Designing a minibinder against an immunity protein 63 domain

The binder covers a mostly helical surface of an immunity protein 63 domain-containing protein, where aromatic and other nonpolar side chains lie among charged ones, beside a proline-containing loop.

Target sequence, possibly one domain of the protein: MSKETAFEAVSRLYQEFMKLPFPPRLAGADRAGFDLVMLDSDTAAWVFIWIKNGGELEAQGRSGLLRCLARLDRVIPALSEADDPEYWHRLHEMARLVADS

Starting sequence of the 86-residue minibinder: MSEEKRERLRELLRELVEEYAPEAPEEEKEEAVEEILAYITKLFEEKPNITLDEFIKALYEFLKGLTIDFGEYPPNFVARVAAFLF

Predicted structure:
Amino acid sequence: MSKETAFEAVSRLYQEFMKLPFPPRLAGADRAGFDLVMLDSDTAAWVFIWIKNGGELEAQGRSGLLRCLARLDRVIPALSEADDPEYWHRLHEMARLVADS
Amino acid sequence: MSEEKRERLRELLRELVEEYAPEAPEEEKEEAVEEILAYITKLFEEKPNITLDEFIKALYEFLKGLTIDFGEYPPNFVARVAAFLF
């Protein structure tokens, strides 16, 4: 079986992620000083732009994604079990794969 | 924005409005689509170099003000629109 490319992996993960609802109890919430709705939206948008461009981001987009990753690195340890940490781990995984590609 | 890209954006907005407000009356869904499209057009006219972060914040705040109810926080709605445009 052929090795899955980064593009194939991120595309599959994003399609799965898009079926998940944003955790409703986190609406309007901040963690580690960041608005969670905004962090989610910004990160997901850069991942999808990368997908739309065939696995590429311009320098400004790559910088934006790296900023989102730095924020996720601070947010995720601040989450409790009630904050649906699996949602955030999935988002983080996709963004990291894009950044490492 | 070209007329073709505007029509594709309208189609995306119809899909999203149906996904997030499926029980709304058809007239309200159609009105929401056109209101959102007009707002996005205005954003790019007023700020041609708007950043992704600025766009996401502006659109999110606009959606919260609409009569149609998309739920409290529709981040996938906003992210999909932003990704189409950027």
């Amino acid at each position: 079986m052929s090795k899955e490319t980064a593009f194939e992996a991120v595309s599959r993960l994003y399609q799965e992620f898009m079926k998940l609802p944003f955790p409703p109890r986190l609406a309007g919430a901040d963690r580690a000083g960041f608005d969670l709705v905004m962090l989610d939206s910004d990160t997901a948008a850069w991942v999808f732009i990368w997908i739309k461009n065939g696995g590429e981001l311009e320098a400004q987009g790559r910088s934006g994604l790296l900023r989102c990753l730095a924020r996720l690195d601070r947010v995720i340890p601040a989450l409790s079990e009630a904050d649906d940490p699996e949602y955030w781990h999935r988002l983080h995984e996709m963004a990291r794969l894009v950044a490492d590609s | 924005m070209s007329e073709e890209k505007r029509e594709r954006l309208r189609e995306l907005l119809r899909e999203l409005v149906e996904e997030y407000a499926p029980e709304a009356p058809e007239e309200e869904k159609e009105e929401a689509v056109e209101e959102i499209l007009a707002y996005i057009t205005k954003l790019f006219e007023e700020k041609p170099n708007i950043t992704l972060d600025e766009f996401i914040k502006a659109l999110y705040e606009f959606l919260k003000g609409l009569t149609i109810d998309f739920g409290e926080y529709p981040p996938n709605f906003v992210a999909r629109v932003a990704a189409f445009l950027f």

The binder meets this surface with its third and fourth helices and the loop between them. All structures and changes in binding described here come from computer prediction, and none is a laboratory measurement. Each candidate makes one replacement in the parent sequence, meaning the best design so far, and is compared with it.

1. Problem: What does L52S, which puts a small polar residue in the binder's third helix, do to the design? Solution: Computed binding goes down sharply. Leu52 rests against target Ala45 and Trp46, and with serine there is no reliable prediction of how the binder sits. Serine is probably too short and too polar to cover this nonpolar patch, and Leu52 stays.

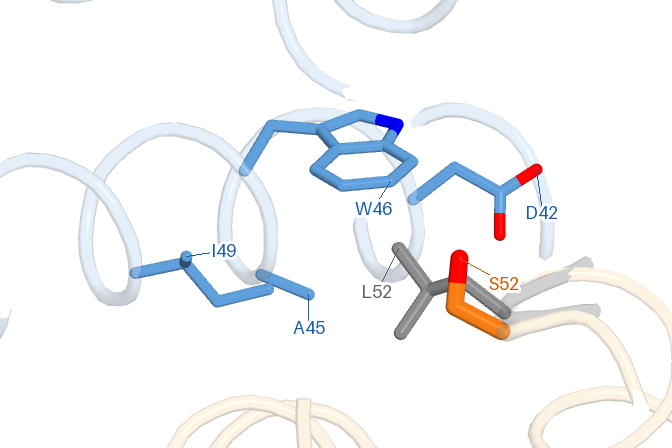
L52S is laid onto the parent's pose near target Ala45 and Trp46, with the old side chain gray, the new one orange and target residues blue. Dashes in these pictures mark polar contacts in a single prediction; only those that persist from model to model count as bonds in the text.

2. Problem: How does A83I, a larger, branched side chain in the fourth helix, fare? Solution: Predicted binding is much weaker. Binder Ala83 lies against target Phe48, and its backbone hydrogen-bonds to target Lys52. The isoleucine version cannot be placed with confidence, which suggests there is little spare room here. Alanine is retained.

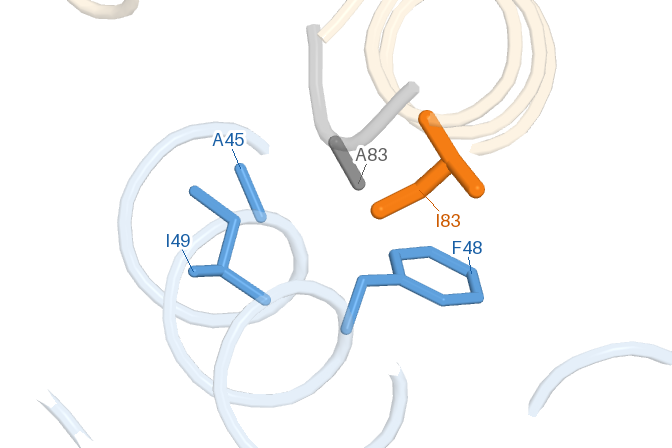
A83I is shown with target Ala45, Phe48 and Ile49.

3. Problem: What follows when I56Y brings an aromatic ring into the third helix? Solution: The result is a large fall in computed binding. Ile56 fits against target Met38, Ser41 and Asp42, whereas tyrosine yields no dependable complex. Its long, rigid ring may not fit the space, and the parent sequence stands.

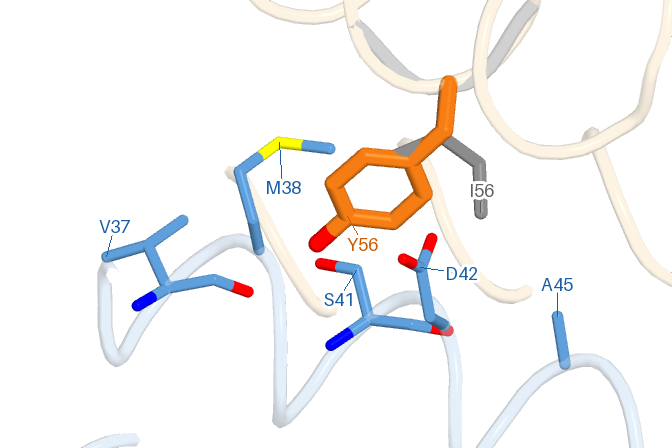
I56Y is laid onto the parent's pose beside target Met38, Ser41 and Asp42.

4. Problem: Does it matter if E72Q removes a negative charge from the binder's loop? Solution: Computed binding goes up. Glu72 only grazes target Pro24 and Ala27, and Gln72 only grazes Phe22. Nearby, binder Pro75 gains contact with target Asp40, while binder Tyr73 loses target Val37. These contacts do not clearly explain the gain, though a neutral amide may be easier to bring near the target than a charge. E72Q is carried forward.

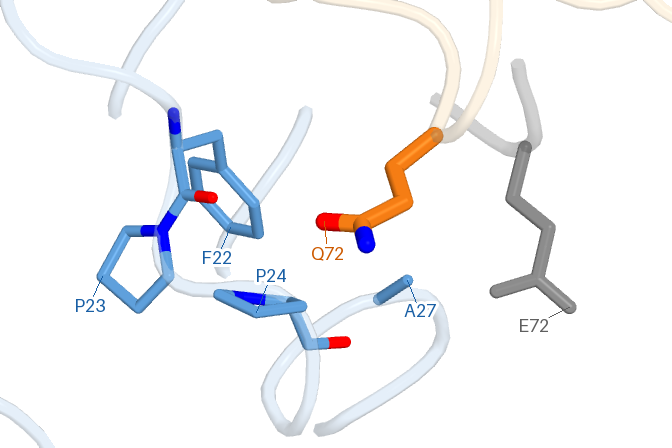
E72Q appears beside target Phe22, Pro24 and Ala27.

5. Problem: What is the effect of an acid in the fourth helix, through V78D? Solution: Predicted binding becomes far weaker. Val78 just brushes target Ser41, yet aspartate leaves the binder without a trustworthy placement. A likely reason is the cost of taking a charged group out of water at the interface. The candidate is dropped.

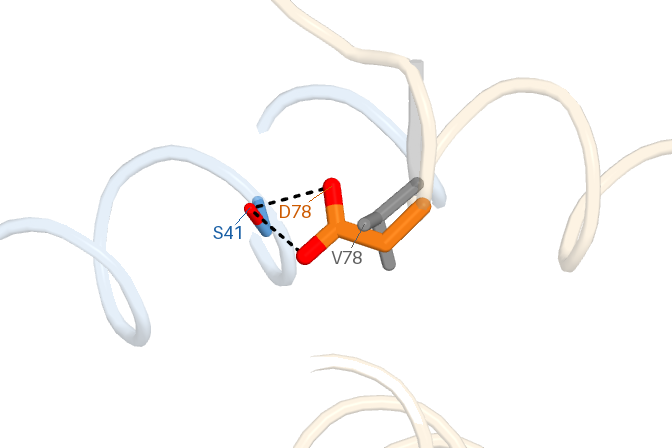
V78D is drawn with target Ser41.

6. Problem: How does I56M, exchanging a branched hydrophobic side chain for a flexible one, compare? Solution: Computed binding drops steeply. Isoleucine's contacts with target Met38, Ser41 and Asp42 give way to an uncertain arrangement of the two proteins. Together with the tyrosine result, this suggests that position 56 needs a compact shape as well as nonpolar character. Ile56 remains.

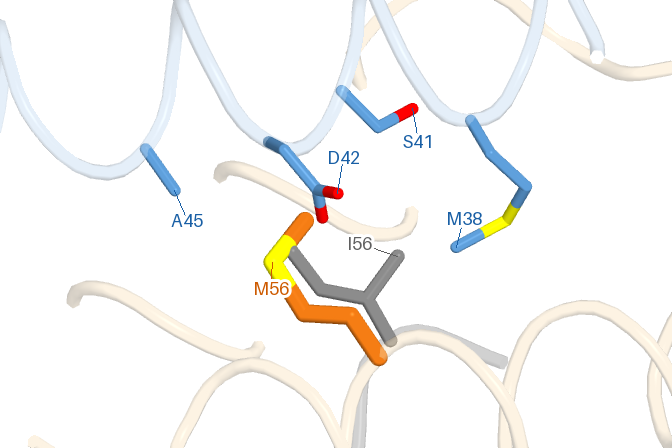
I56M is seen among target Met38, Ser41, Asp42 and Ala45.

7. Problem: What about A83L, whose side chain branches farther from the backbone than isoleucine's? Solution: Predicted binding is again much weaker. No convincing complex replaces the one in which Ala83 meets target Phe48 and Lys52. Leucine generally suits helices, so bulk is the likelier trouble with both replacements, and alanine stays.

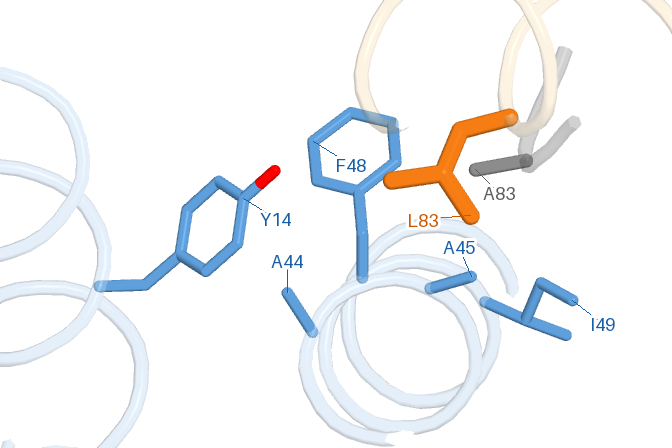
A83L is shown near target Tyr14, Ala45 and Phe48.

8. Problem: What happens when L52P places proline in the third helix? Solution: Computed binding goes down a long way, and the binder's position becomes uncertain. Proline constrains the backbone and, like serine, lacks leucine's reach toward target Ala45 and Trp46. Loss of that packing could account for both results. The parent sequence keeps Leu52.

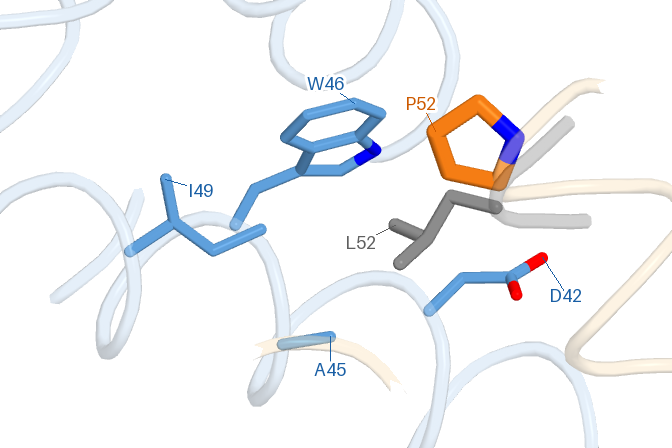
L52P appears with target Asp42, Ala45, Trp46 and Ile49.

9. Problem: Does D53E, lengthening an acid in the third helix by one carbon, make a difference? Solution: Predicted binding is stronger. Asp53 sits close to target Asp42, a like charge. Glu53 still has that neighbor but also forms a salt bridge with target Arg67, so its extra reach seems to offset a repulsion with an attraction. D53E joins the parent sequence.

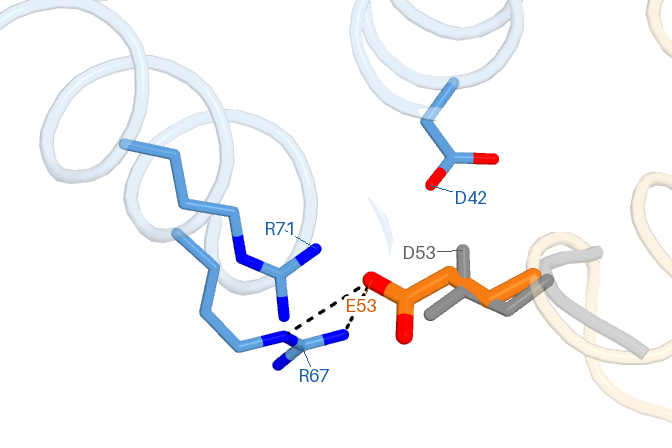
D53E is drawn with target Asp42, Arg67 and Arg71.

10. Problem: How does the design respond to P75T, early in the fourth helix? Solution: Computed binding goes down. Pro75 lies against target Phe22 and Asp40, with a backbone hydrogen bond to Ser41. Threonine keeps the packing and trades that bond for one to Asp40. The trade alone does not clearly explain the loss; proline's rigidity may help shape the start of the helix. Pro75 is kept.

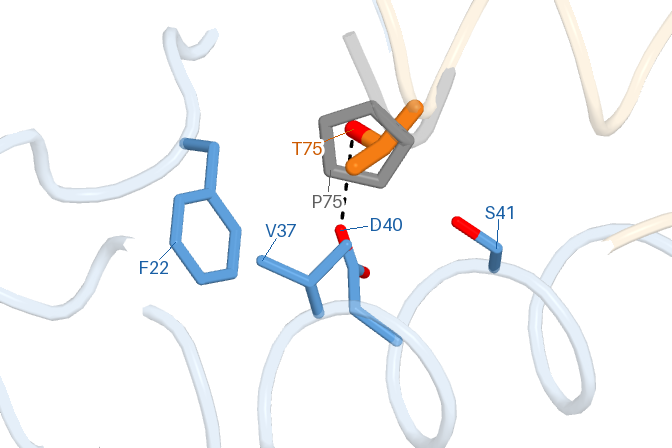
P75T is shown beside target Phe22, Asp40 and Ser41.

11. Problem: What comes of V78L, a longer nonpolar side chain in the fourth helix? Solution: Predicted binding is much stronger. Leucine settles against target Ser41, which valine hardly reaches. Binder Gln72 now meets target Pro21 and hydrogen-bonds to the backbone of Phe22 through both its backbone and its side chain, although binder Pro75 loses its bond to Ser41. Filling this space appears to seat the neighboring loop better. V78L is adopted.

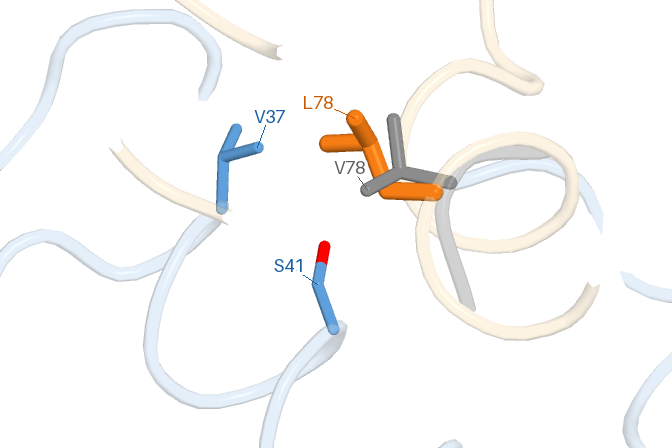
V78L appears with target Val37 and Ser41.

12. Problem: What does R80L, exchanging a positive charge for a hydrocarbon in the same helix, bring? Solution: Computed binding rises. In the parent sequence Arg80 only skims target Met18, while Leu80 nestles against both Met18 and Phe48. Those nonpolar side chains probably suit leucine better than a charged partner. R80L is carried forward.

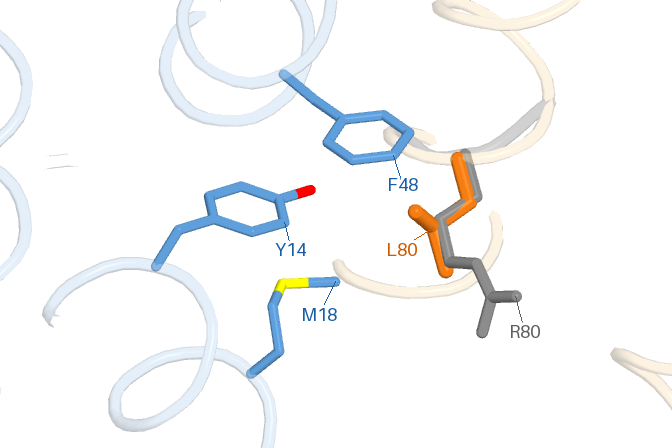
R80L is seen with target Tyr14, Met18 and Phe48.

13. Problem: Where does I56V, one carbon smaller, leave the design? Solution: Predicted binding is about the same. Ile56 presses on target Met38 and Ser41, whereas valine lightly touches Ser41 and Asp42. Binder Pro75 and Ala79 gain contacts with target Val37 and Ser41 respectively, and binder Glu53 loses a salt bridge that the parent now makes with target Arg71. Valine shares isoleucine's compact branching, which may explain why it is tolerated, but Ile56 stays.

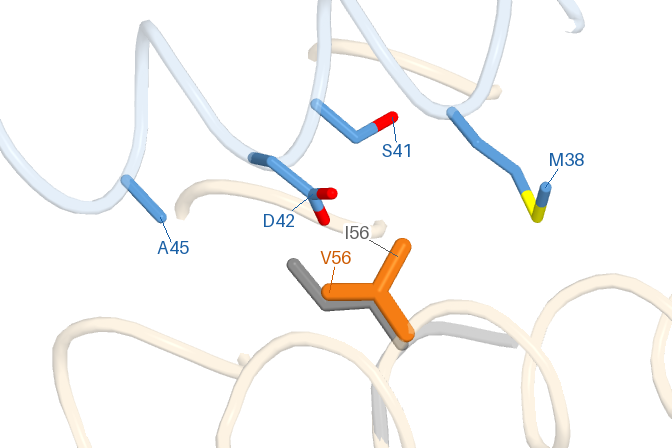
I56V is drawn among target Met38, Ser41, Asp42 and Ala45.

14. Problem: What does a hydroxyl group, added by F84Y in the fourth helix, do? Solution: Computed binding holds roughly level. Either ring makes only glancing contact with target Lys52, so the hydroxyl apparently has little to engage. Binder Ala79 gains contact with target Ser41 without evident benefit, and Phe84 remains.

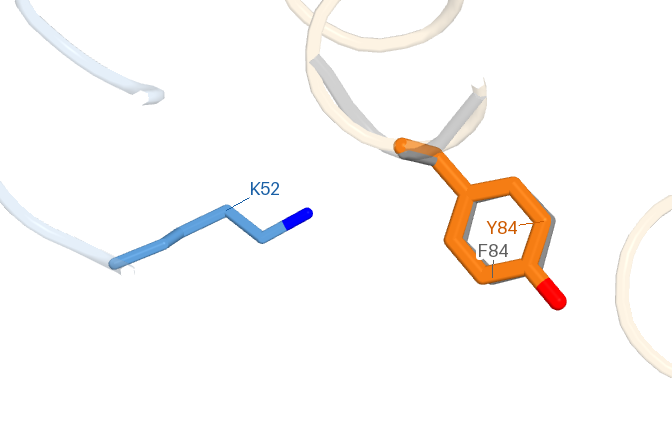
F84Y is shown next to target Lys52.

15. Problem: How does Q72P, which stiffens the binder's loop, turn out? Solution: There is little change in predicted binding. Gln72 lies against target Pro21 and Pro24, and proline against Pro21 and Phe22. The side-chain hydrogen bond to Phe22 disappears, but the bond between the backbones survives, suggesting that the glutamine amide is dispensable. The parent sequence keeps Gln72.

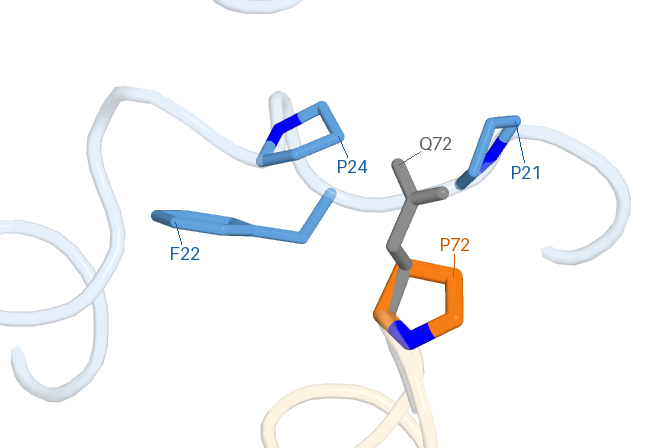
Q72P appears beside target Pro21, Phe22 and Pro24.

16. Problem: What follows from P25S, which loosens a different binder loop? Solution: Computed binding is essentially unchanged. Neither proline nor serine makes lasting contact with the target, so the interface presumably feels little of the replacement. It is not carried forward.

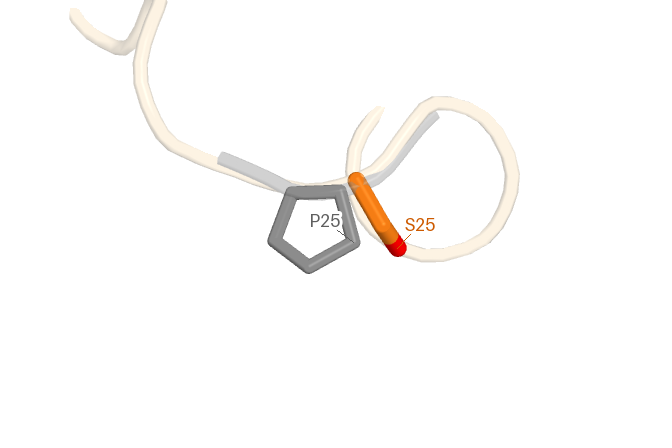
P25S is shown with no target residue near enough to draw.

17. Problem: How does Y60I, an aliphatic side chain in place of a ring in the third helix, fare? Solution: Predicted binding is weaker. Tyr60 covers target Val37 and Met38, which isoleucine scarcely reaches. Binder Gln72 also loses its contact with target Pro21 and its hydrogen bonds to Phe22. New packing by binder Glu53 on target Met38, and by binder Ala79 on target Ser41 and Phe48, apparently cannot compensate. Tyr60 is retained.

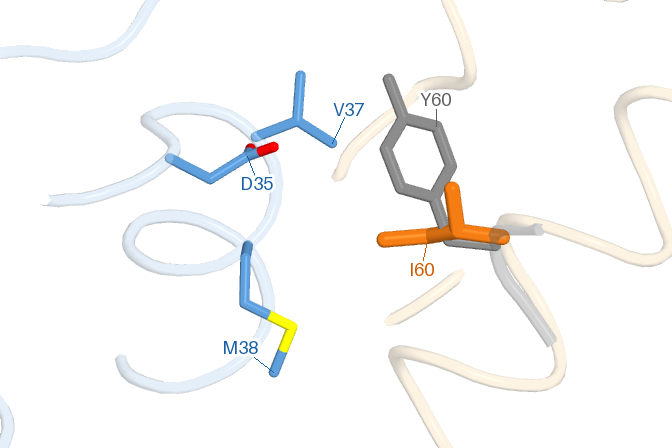
Y60I is drawn with target Asp35, Val37 and Met38.

18. Problem: What happens when L78S puts a small hydroxyl side chain in the fourth helix? Solution: Computed binding falls sharply. Leucine's firm contact with target Ser41 shrinks to a light touch, although binder Pro75 and Ala79 now meet that residue and Pro75 regains its backbone bond to it. Binder Gln72 loses its hydrogen bonds to target Phe22, and binder Tyr73 loses target Pro21. This supports the inference that Leu78 helps position the loop, and leucine stays.

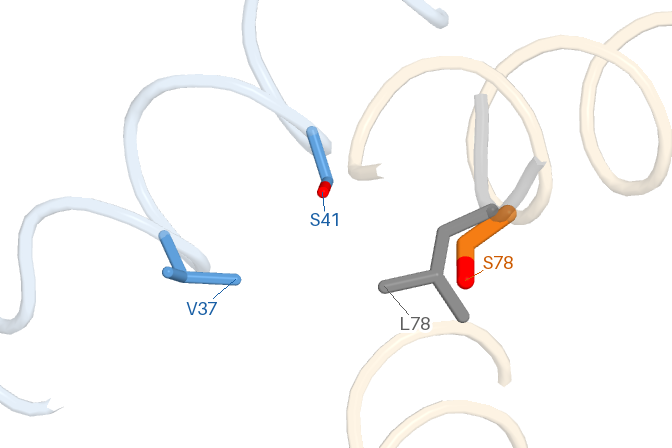
L78S is seen near target Val37 and Ser41.

The best design overall is candidate 12, which carries D53E+E72Q+V78L+R80L and has far stronger predicted binding than the start.

Its sequence: MSEEKRERLRELLRELVEEYAPEAPEEEKEEAVEEILAYITKLFEEKPNITLEEFIKALYEFLKGLTIDFGQYPPNFLALVAAFLF

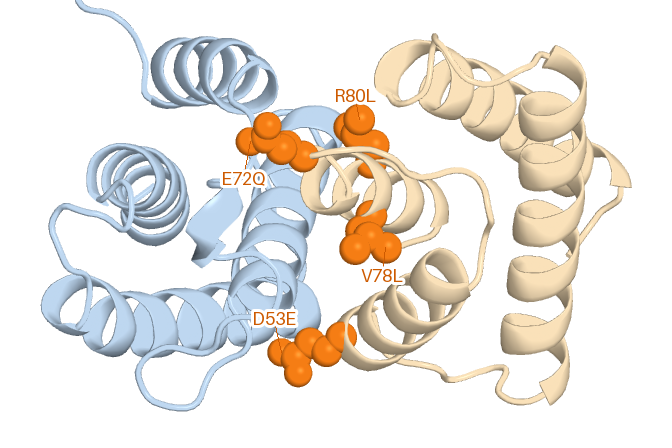
The whole final complex shows the target in pale blue and the binder in pale orange, with side chains that differ from the start as orange spheres.

What, then, does this target want from a binder? The predictions favor closely fitted nonpolar side chains on two helices. In the binder's third helix, that means leucine at 52 against target Ala45 and Trp46, compact isoleucine or valine at 56 near Ser41, and tyrosine at 60 over Val37 and Met38. In the fourth, it means proline at 75 against target Phe22 and Asp40, leucine at 78 on Ser41, leucine at 80 against Met18 and Phe48, and a small alanine at 83 beside Phe48. Binder Lys57, Tyr73, Asn76 and Ala79 also make contact, but no candidate tests them.

Around that core, the predictions favor glutamate at binder position 53, long enough to reach target Arg67 and Arg71, and an uncharged glutamine or proline at 72 whose backbone pairs with target Phe22. They disfavor serine or proline at 52, longer side chains at 56, a smaller aliphatic one at 60, threonine at 75, a short polar or acidic residue at 78, and added bulk at 83.